# Antibody Fv designs against a bacterial OB-fold protein

The target is an OB-fold domain-containing protein from a Gammaproteobacteria bacterium, and the sequence here may be just one domain of it. The site spans several strands, their neighbouring loops and a helical edge.

Target sequence: MNLKPSLITFILAACFSGNVLAQYTGPTTGQMHHLKEILEDSKDEQQVRIKGYLIEKTGDETYLFESDNHVISVEIEQEDFPRQEFNETHLIEITGEVDRDKGEQPEIEVDSITIVK

Starting Fv: VH: EVQLQESGPSLVKPSQTLSLTCSVTGDSISFLTWSWIRKFPGNKLEYMGYIDEYEDTSYHPSLKSRISITRDTSKNQYYLQLNSVTTEDTATYYCARDSIRYWGQGTSVTVSS VL: DIVLTQSPATLSVTPGDSVSLSCRASQSVSYYFHWYQQKSHESPRLLIKYESILVSGIPSRFSGSGSGTDFTLSINSVETEDFGMYFCQQNQTDFITFGGGTKLEIK

Modelled complex:
């Protein structure tokens, strides 16, 4: 059952046409680490890992997150907060995905928070 | 308490290289972004550039051909090197933590023949 | 580059007066606008970030307002410790710039 290189190439080409493209809808690269690049260049569902500060609670589950003199709105569900208390003076690392609706500013849906210091 | 202290020569001759050190105590330079800013006679401030925790750098376009920012995490220090200085580089030089949030004490550098 | 023009260059006041310092940007700045204080023989310190957010530890007599191209730092009832230089700063673009400063001095 070993395919020759040309047959494998043909099968891969066929996989890139039609419904095969619909099977891969996620991000194509690893995590972005720089908030300025996330704001300018990220696509919807782009994975992120960035360090910074929660500087303001803006709603029930929404906060303003600051990293390297840039800010983004983040959504953090209550169960995703660490048990250790922290405030705007503590450096944290967040992971999550970009939520970029058309015509709106990007946000981050936070998956995890780690207190760095 | 976190302290940033600039050090280096107070007098440099034109065409030489200016080399400054920022020594940090009370915090680790392994995190965040660390910058150099200078203040010219007459109180004009100029952002010079940064080095981040990934050692990526960014420099003011007017300085890009002659500036270098590096770090040594084992010494908790980061450095400014500015090549081919002229009298126009006479200024007070500051290092800054968390990009430009918290500034060092500053060191005065005169470029003169 | 976004040029920040501060006015007046010098503001002479008596302690207890309330004052406003102006900064005008050559292009619109949306949110990424900040104020610094530098007292004589001291390093600059951040007072107000993101137009109007008071930095932790800064007295509540300081406030920031404005948007777009016109920004104001207000000091309600100036104290003797407030005399010094005030700078505005923007990072709307990659080219961080500062205003030329306003000197607040005793009358």
């Amino acid at each position: 059952m070993n395919l020759k290189p040309s047959l494998i190439t043909f099968i891969l080409a066929a996989c890139f046409s039609g419904n095969v493209l619909a099977q891969y809808t996620g991000p194509t690269t690893g995590q972005m680490h720089h908030l300025k690049e996330i704001l300018e260049d990220s696509k919807d569902e782009q994975q992120v890992r960035i360090k910074g500060y929660l500087i303001e609670k803006t709603g029930d589950e929404t906060y303003l997150f600051e990293s390297d003199n840039h800010v983004i709105s983040v959504e953090i569900e209550q169960e995703d907060f660490p048990r250790q208390e922290f405030n705007e003076t503590h450096l944290i690392e967040i992971t999550g995905e970009v939520d970029r609706d058309k015509g709106e500013q990007p946000e981050i849906e936070v998956d995890s928070i780690t207190i760095v210091k | 308490e976190v302290q940033l202290q600039e050090s280096g020569p107070s007098l440099v001759k034109p065409s030489q290289t200016l080399s400054l050190t920022c020594s940090v105590t009370g915090d680790s330079i392994s995190f965040l972004t660390w910058s150099w800013i200078r203040k010219f006679p007459g109180n004009k401030l100029e952002y010079m550039g940064y080095i981040d925790e990934y050692e990526d750098t960014s420099y003011h376009p007017s300085l890009k051909s002659r500036i270098s920012i590096t770090r040594d995490t084992s010494k908790n220090q980061y450095y400014l090197q500015l090549n081919s200085v002229t009298t126009e580089d006479t200024a007070t030089y500051y290092c800054a933590r968390d990009s430009i949030r918290y500034w060092g004490q500053g060191t005065s550098v005169t470029v003169s023949s | 580059d976004i040029v920040l023009t501060q006015s007046p260059a010098t503001l002479s006041v008596t302690p207890g007066d309330s004052v406003s310092l102006s900064c005008r940007a050559s292009q619109s700045v949306s949110y990424y606008f900040h104020w610094y204080q530098q007292k004589s023989h001291e390093s600059p310190r951040l007072l107000i970030k993101y137009e109007s957010i008071l930095v932790s530890g800064i007295p509540s007599r300081f406030s920031g307002s404005g948007s777009g191209t016109d920004f104001t730092l207000s000091i309600n009832s100036v104290e003797t410790e407030d005399f010094g230089m005030y700078f505005c700063q923007q990072n709307q673009t990659d080219f961080i710039t500062f205003g030329g400063g306003t000197k607040l001095e005793i009358k």

Numbering is sequential along each chain. Binder residues are marked VH or VL, and all others belong to the target. Structures and outcomes alike are computed, with each effect inferred by comparing modelled interfaces rather than measured.

## Around target Val71 and His34

Consider VL Y31I, which is predicted to improve binding. The CDR-L1 tyrosine lies against Leu64 and Val71, while isoleucine reaches only Val71. Elsewhere, VL Lys49 gains packing on Ile55, and VH Glu53 loses its packing on Lys51. A compact aliphatic side chain may suit this hydrophobic spot, though the contacts do not clearly explain the gain. This design becomes the running best.

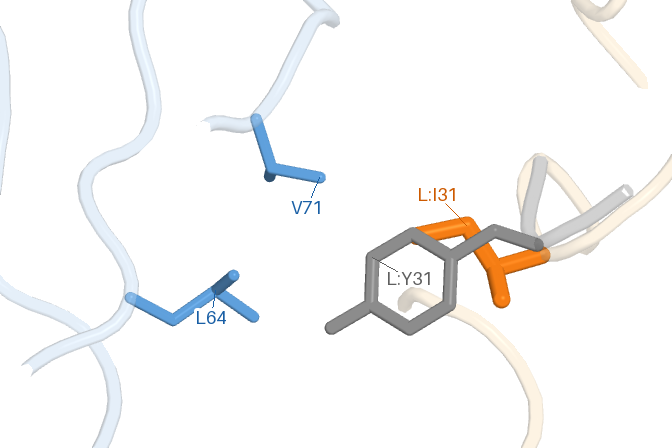
VL Y31I beside target Leu64 and Val71, with the old side chain gray, the new one orange and target residues blue. Here and below, any dashes link polar atoms that lie close in one sampled model; the text counts only contacts that most of the models share.

In the VH Y54F variant, predicted recognition of the target is about equal to that of the running best. The CDR-H2 tyrosine rests on His34, and phenylalanine rests on both His33 and His34. The hydroxyl appears dispensable, and the mutation is not kept.

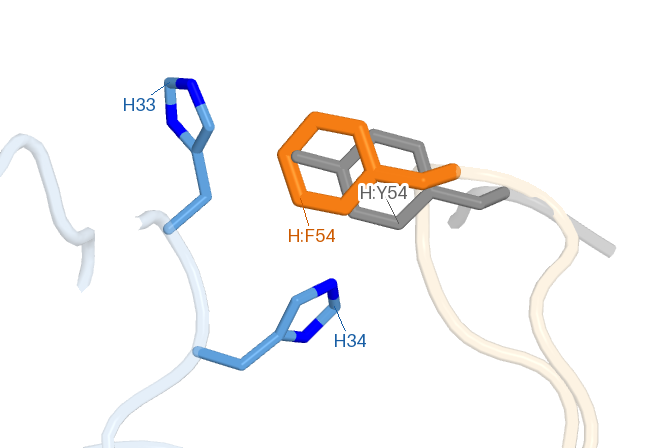
VH Y54F with target His33 and His34.

Under VH F31E, VH Y54F and VL Y50S, the modelled interface becomes far weaker. No reliable pose emerges, so the new contacts are unknown. In the running best, VH Phe31 packs on Lys51, while VL Tyr50 in CDR-L2 covers Ile55, Glu66, Asn69 and Val71 and hydrogen-bonds to Glu66 and the Asn69 backbone. Serine is too short to span that surface. Since VH Y54F is neutral alone, suspicion falls on the other two mutations.

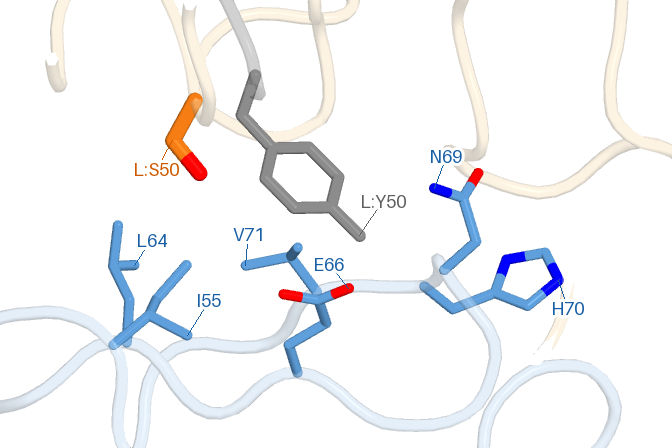
VL Y50S with target Ile55, Glu66, Asn69 and Val71.

With VH D98E and VL Y50A, N91M and D94Q, the binder likely ranks far below the running best, again without a dependable pose. Besides removing the VL Tyr50 ring, the design replaces VH Asp98, which hydrogen-bonds to Tyr53, VL Asn91, which bonds to the Asn69 backbone, and VL Asp94, which pairs with Lys36. Any of these losses could contribute.

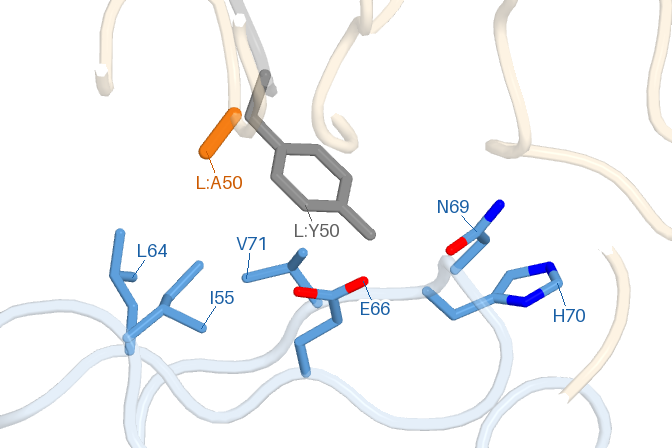
VL Y50A with target Ile55, Glu66, Asn69 and Val71.

## The target's lysines

The binder bearing VH D27V, F31L and E53Q is predicted to engage the target less tightly than the running best does. VH Val27 cannot keep the aspartate's salt bridge to Lys117, and VH Gln53 only grazes Lys51, where glutamate forms a salt bridge. VH Leu31 packs on Val116 instead of Lys51. Removing acids from a lysine-bearing surface plausibly explains the drop.

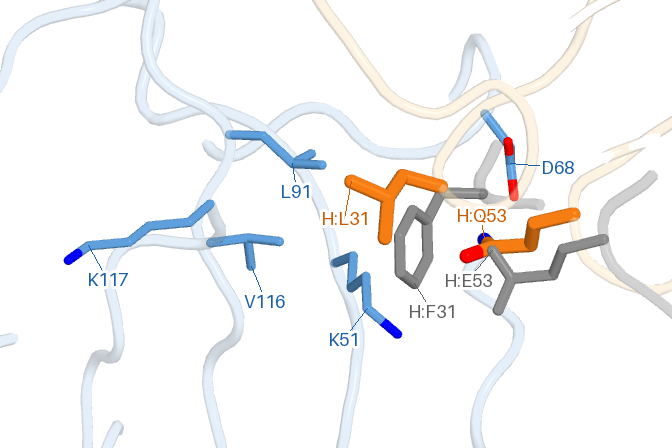
VH F31L and E53Q near target Lys51, Val116 and Lys117.

Consider VL D94P, which tends to worsen predicted binding. The CDR-L3 aspartate forms a salt bridge with Lys36, whereas proline makes no lasting contact. The VH Asp27 bridge to Lys117 and the VH Asp98 bond to Tyr53 also vanish. The cost may reflect both the missing charge and a stiffer loop that shifts the Fv.

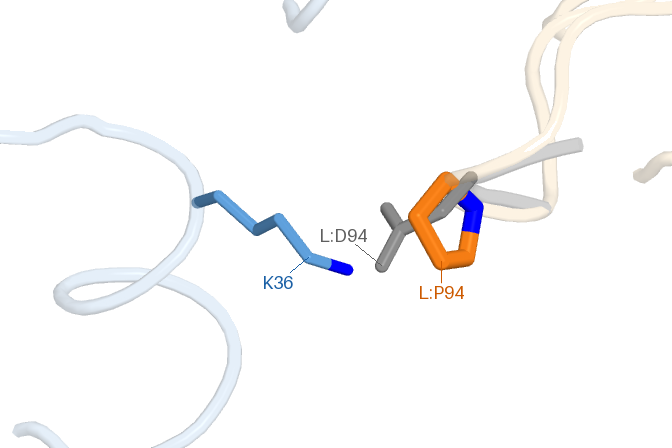
VL D94P with target Lys36.

## Target Glu66 to Val71

In the variant with VH D98K and VL Y32D, Y50W and S56N, predicted recognition is far poorer than in the running best. The complex has no trustworthy pose. VL Tyr32 normally packs on His70 and Val71, which aspartate would cover poorly. Tryptophan at VL 50 is aromatic but bulkier and lacks the tyrosine hydroxyl. These effects cannot be separated from the charge reversal at VH 98 or the change at peripheral VL 56.

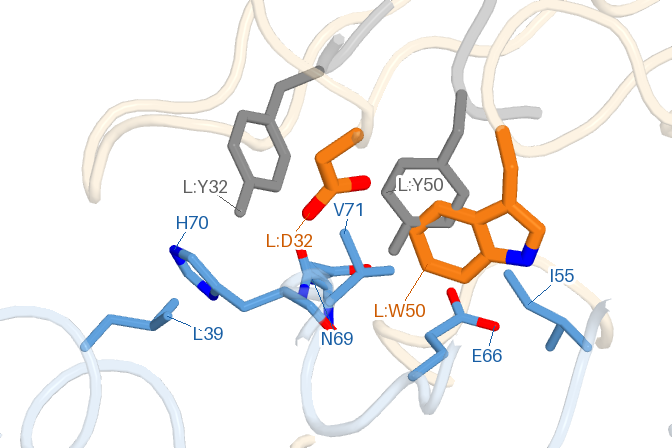
VL Y50W and Y32D, laid onto the earlier design's pose, near target Glu66, His70 and Val71.

Under VH L32I, VH S99N and VL S56T, the modelled interface becomes neither stronger nor weaker. VH Ile32 retains the leucine's packing on Leu91. VH Asn99 trades the serine's hydrogen bond to Asn69 for packing. VL Thr56 bonds to Glu88 and packs on Thr89, both of which serine only brushes. The added contacts bring no net gain, and the running best stays.

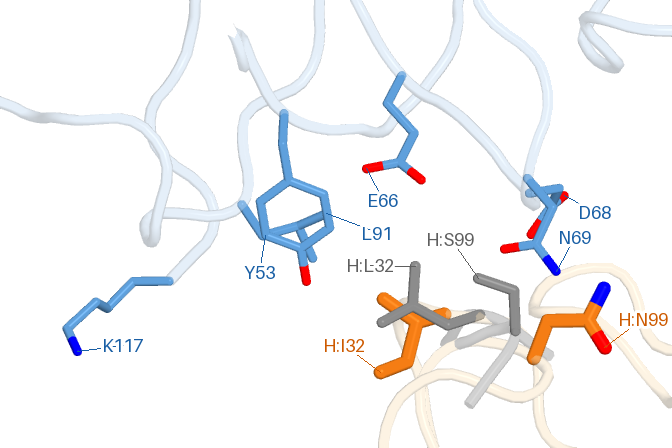
VH L32I and S99N near target Leu91 and Asn69.

With VH D98N, S99I and R101K, all in CDR-H3, the binder likely ranks below the running best. VH Asn98 hydrogen-bonds to Asp68, relieving a like-charge pairing but giving up the bond to Tyr53. VH Ile99 packs on Glu66 and Asn69 and bonds to Asn69 through its backbone. VH Lys101 loses the arginine's faint touch on Tyr53, and VL Lys49 leaves Ile55. These mixed changes offer no clear cause.

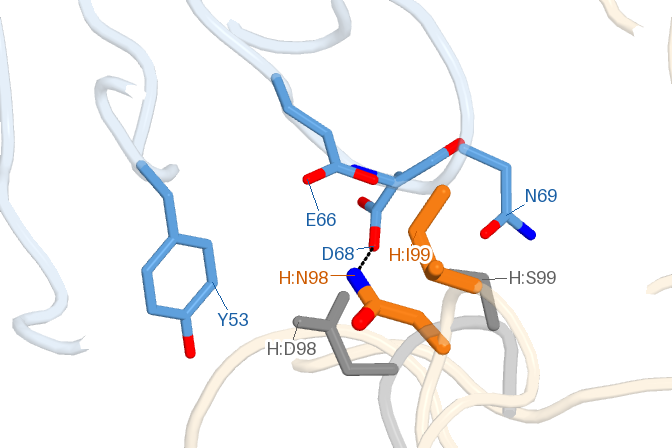
VH S99I and D98N with target Tyr53, Glu66, Asp68 and Asn69.

The binder bearing VH F31D, D98M and R101P and VL F33L is expected to engage the target less tightly than the running best does. VH Asp31 replaces packing on Lys51 with salt bridges to Lys51 and Lys117, which looks complementary. However, VH Met98 loses the Tyr53 bond and scarcely reaches Asn69, and VH Ser99 loses its bond to Asn69. Neither VH Pro101 nor VL Leu33 holds a target contact, so they may act by reshaping their loops.

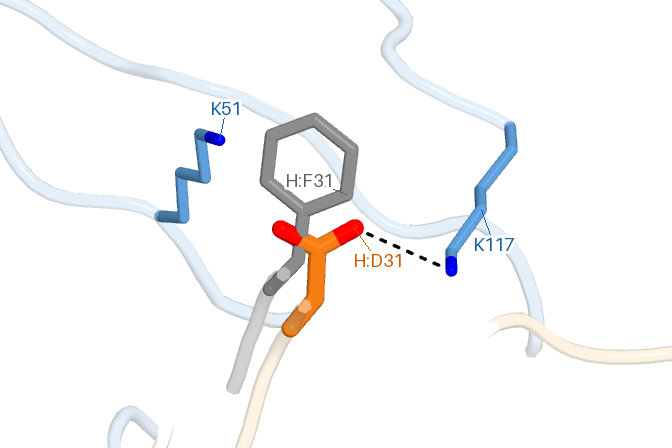
VH F31D with target Lys51 and Lys117.

Consider VH Y54A, D56S and S99P with VL Y50L, which together greatly worsen predicted binding. No credible pose is found. Leucine at VL 50 remains hydrophobic but cannot supply the tyrosine's side-chain hydrogen bonds. The design also removes the ring against His34 and puts proline where VH Ser99 bonds to Asn69. VH Asp56 has no steady contact to lose.

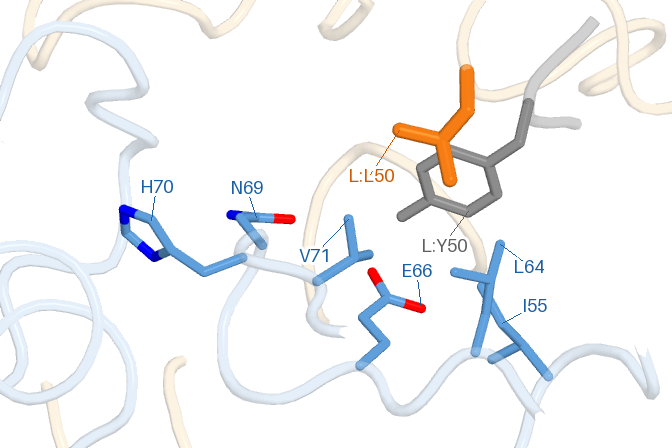
VL Y50L with target Ile55, Glu66, Asn69 and Val71.

In the variant with VH L32I, VH D98S and VL Y50E, predicted recognition is far poorer than in the running best, and the pose is unresolved. VH L32I appears in an earlier neutral design, making it a less likely cause. Glutamate at VL 50 would bring negative charge toward Glu66 and hydrophobic Ile55 and Val71, although replacing VH Asp98 may also matter.

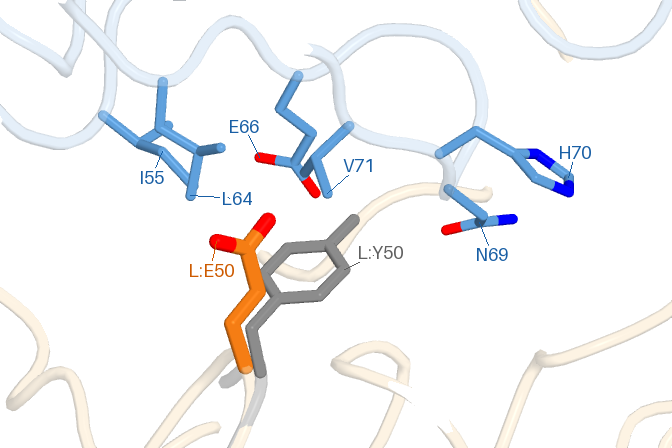
VL Y50E, laid onto the earlier design's pose, with target Ile55, Glu66 and Val71.

## Target Lys51, Asp68 and Glu66

Under VH F31D, T33S, E53D and D98M, the modelled interface becomes stronger. VH Asp31 packs on Lys51 and Leu91 and takes over the Lys51 salt bridge from VH 53, whose shorter aspartate now bonds to His34. VH Ser33 keeps the threonine's hydrogen bond to Asp68 and adds one from its backbone. VH Met98 gives up the Tyr53 bond but packs on Asp68 and Asn69, removing an acid from beside an acid. VH Leu32 gains packing on Lys51 and Asp68, while VH Ser99 loses its Asn69 bond.

Better charge matching and a closer fit around Asp68 are plausible reasons. VH F31D and D98M also occur in a poorer design, so their value seems to depend on context. All four mutations enter the running best.

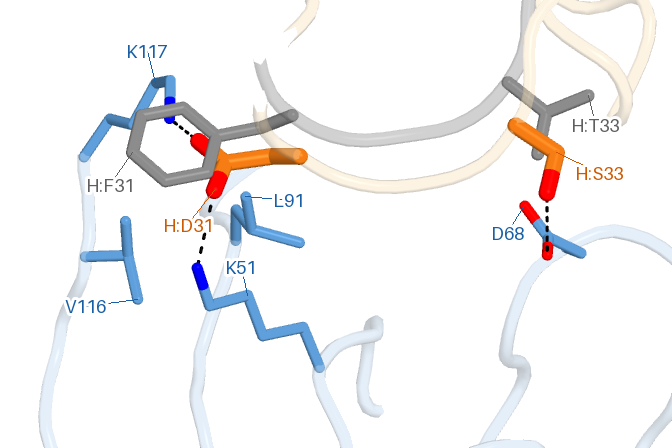
VH F31D and T33S with target Lys51, Asp68 and Leu91.

With VH S33L and VL I31E and K49Y, the binder likely ranks far below the running best. VH Leu33 keeps the backbone bond to Asp68 but substitutes packing for the hydroxyl's bond. VL Tyr49, a framework position, packs on Ile55 and forfeits the lysine's salt bridge to Glu66. VL Glu31 presses a charged side chain against Val71, and VL Tyr50 and Asn91 lose packing on Asn69. New packing nearby apparently cannot replace polar partners for the target's acids.

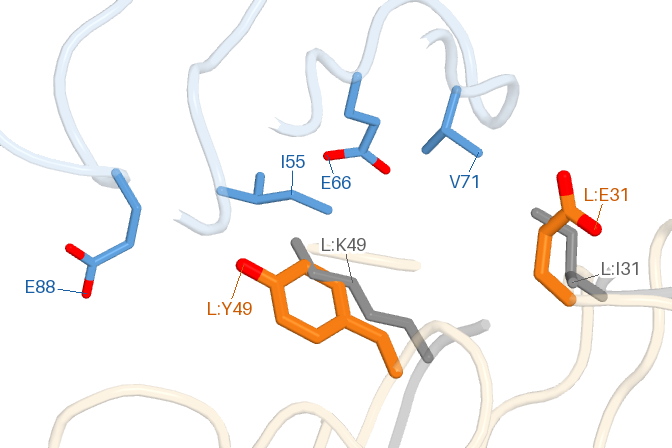
VL K49Y and I31E near target Ile55, Glu66 and Val71.

## The His33 and His34 edge and the interface centre

The binder bearing VH Y54D is predicted to engage the target about as tightly as the running best does. Here the tyrosine packs on His33 and His34 and hydrogen-bonds to His33. Aspartate keeps only the bond, while VH Ser99 gains one to the Asp68 backbone. The ring seems unnecessary, but the mutation is not adopted at this step.

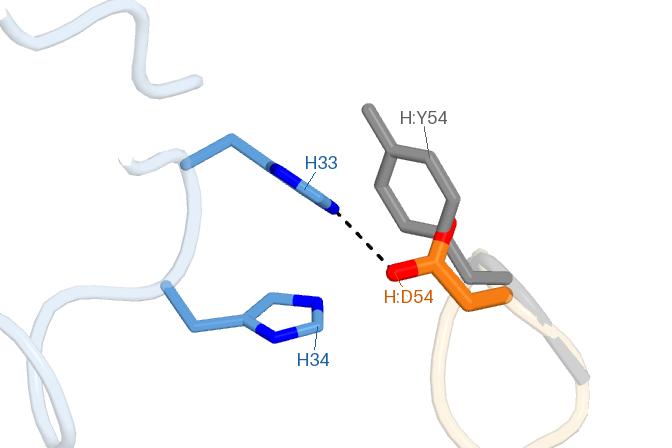
VH Y54D with target His33 and His34.

Consider VH Y54D together with VH S99G and VL E51A, which tends to improve predicted binding. VH Asp54 now just skims His34, and VH Gly99 has only slight contact with Asp68, where serine packs. VL 51 has no steady contact as either residue, so direct contacts do not explain the gain. Because VH Y54D alone is neutral, the benefit presumably needs at least one of the others, perhaps through a more flexible CDR-H3 or less negative charge facing an acidic surface. This becomes the running best.

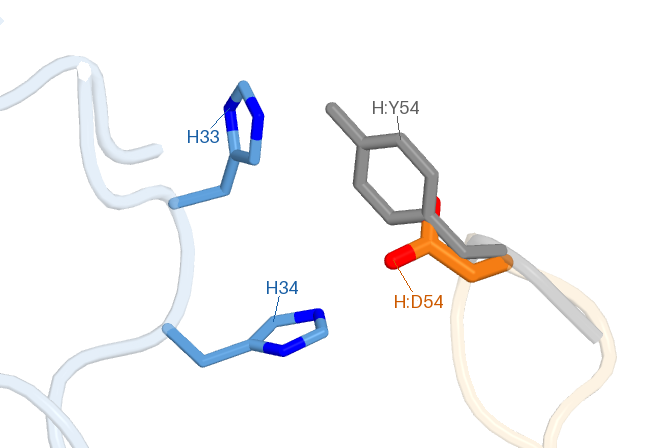
VH Y54D with target His33 and His34.

In the variant with VH D53K and R97K and VL Y50D and S56Q, predicted recognition is far poorer than in the running best. No convincing pose remains. Aspartate at VL 50 would face Glu66 and leave uncovered the tyrosine's surface, which now includes His70. The design also replaces VH Asp53, which bonds to His34, and VH Arg97, which packs on and bonds to Tyr53. VL Ser56 has little contact to lose.

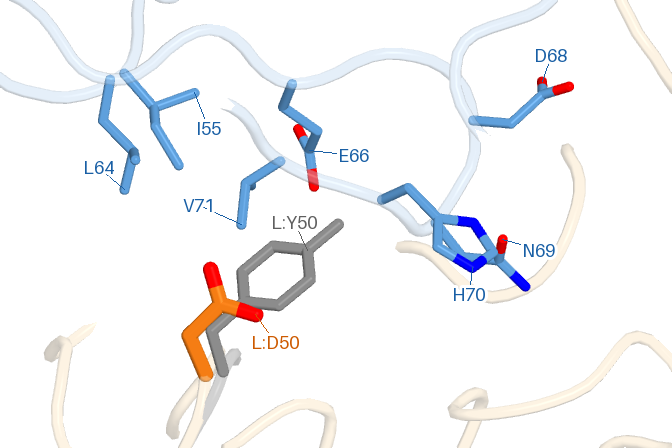
VL Y50D, laid onto the earlier design's pose, with target Ile55, Glu66, His70 and Val71.

## The whole complex

The best design overall carries VH F31D, T33S, E53D, Y54D, D98M and S99G with VL Y31I and E51A. It is predicted to bind far better than the starting Fv, and its interface is modelled with confidence.

Final Fv: VH: EVQLQESGPSLVKPSQTLSLTCSVTGDSISDLSWSWIRKFPGNKLEYMGYIDDDEDTSYHPSLKSRISITRDTSKNQYYLQLNSVTTEDTATYYCARMGIRYWGQGTSVTVSS VL: DIVLTQSPATLSVTPGDSVSLSCRASQSVSIYFHWYQQKSHESPRLLIKYASILVSGIPSRFSGSGSGTDFTLSINSVETEDFGMYFCQQNQTDFITFGGGTKLEIK

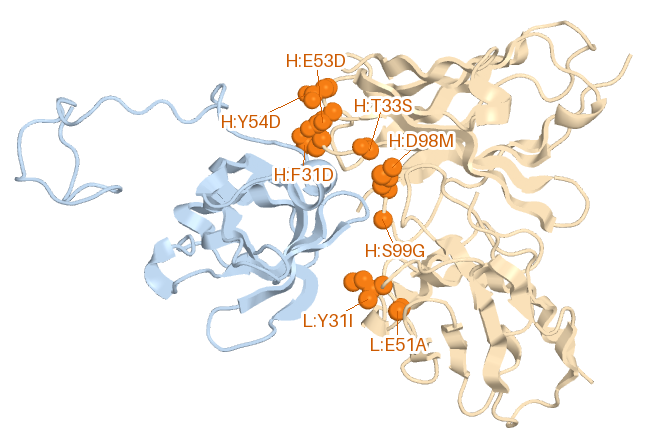
The final complex, with the target pale blue, the binder pale orange and side chains that differ from the start as orange spheres.

## What this target wants

The predictions favor a binder centred on the target's Glu66 to Val71 stretch. Tyrosine at VL 50 supplies both a ring for Ile55 and Val71 and hydrogen bonding to Glu66 and the nearby backbone. Every design replacing it loses its pose, though none changes it alone. Around it, the favored arrangement has VL Lys49 pairing with Glu66, VL Asn91 bonding to Asn69 and VL Tyr32 resting on His70. Isoleucine is preferred to tyrosine at VL 31.

On VH, the predictions favor an acid for Lys51, supplied by Asp31, and a hydrophobic residue at 32 against Leu91. Asp68 is met by a small hydroxyl side chain at 33 and uncharged methionine at 98, while VH Arg97 engages Tyr53 and VH Asp53 engages His34. VH 54 tolerates varied side chains, and VH Gly99 with VL Ala51 belongs to the best combination.

The predictions argue against replacing VL Tyr50, removing the polar partners of Glu66 and Asp68, stripping acids from near the target's lysines, or putting proline at VL 94. Prolines in CDR-H3 also appear only in poorer designs.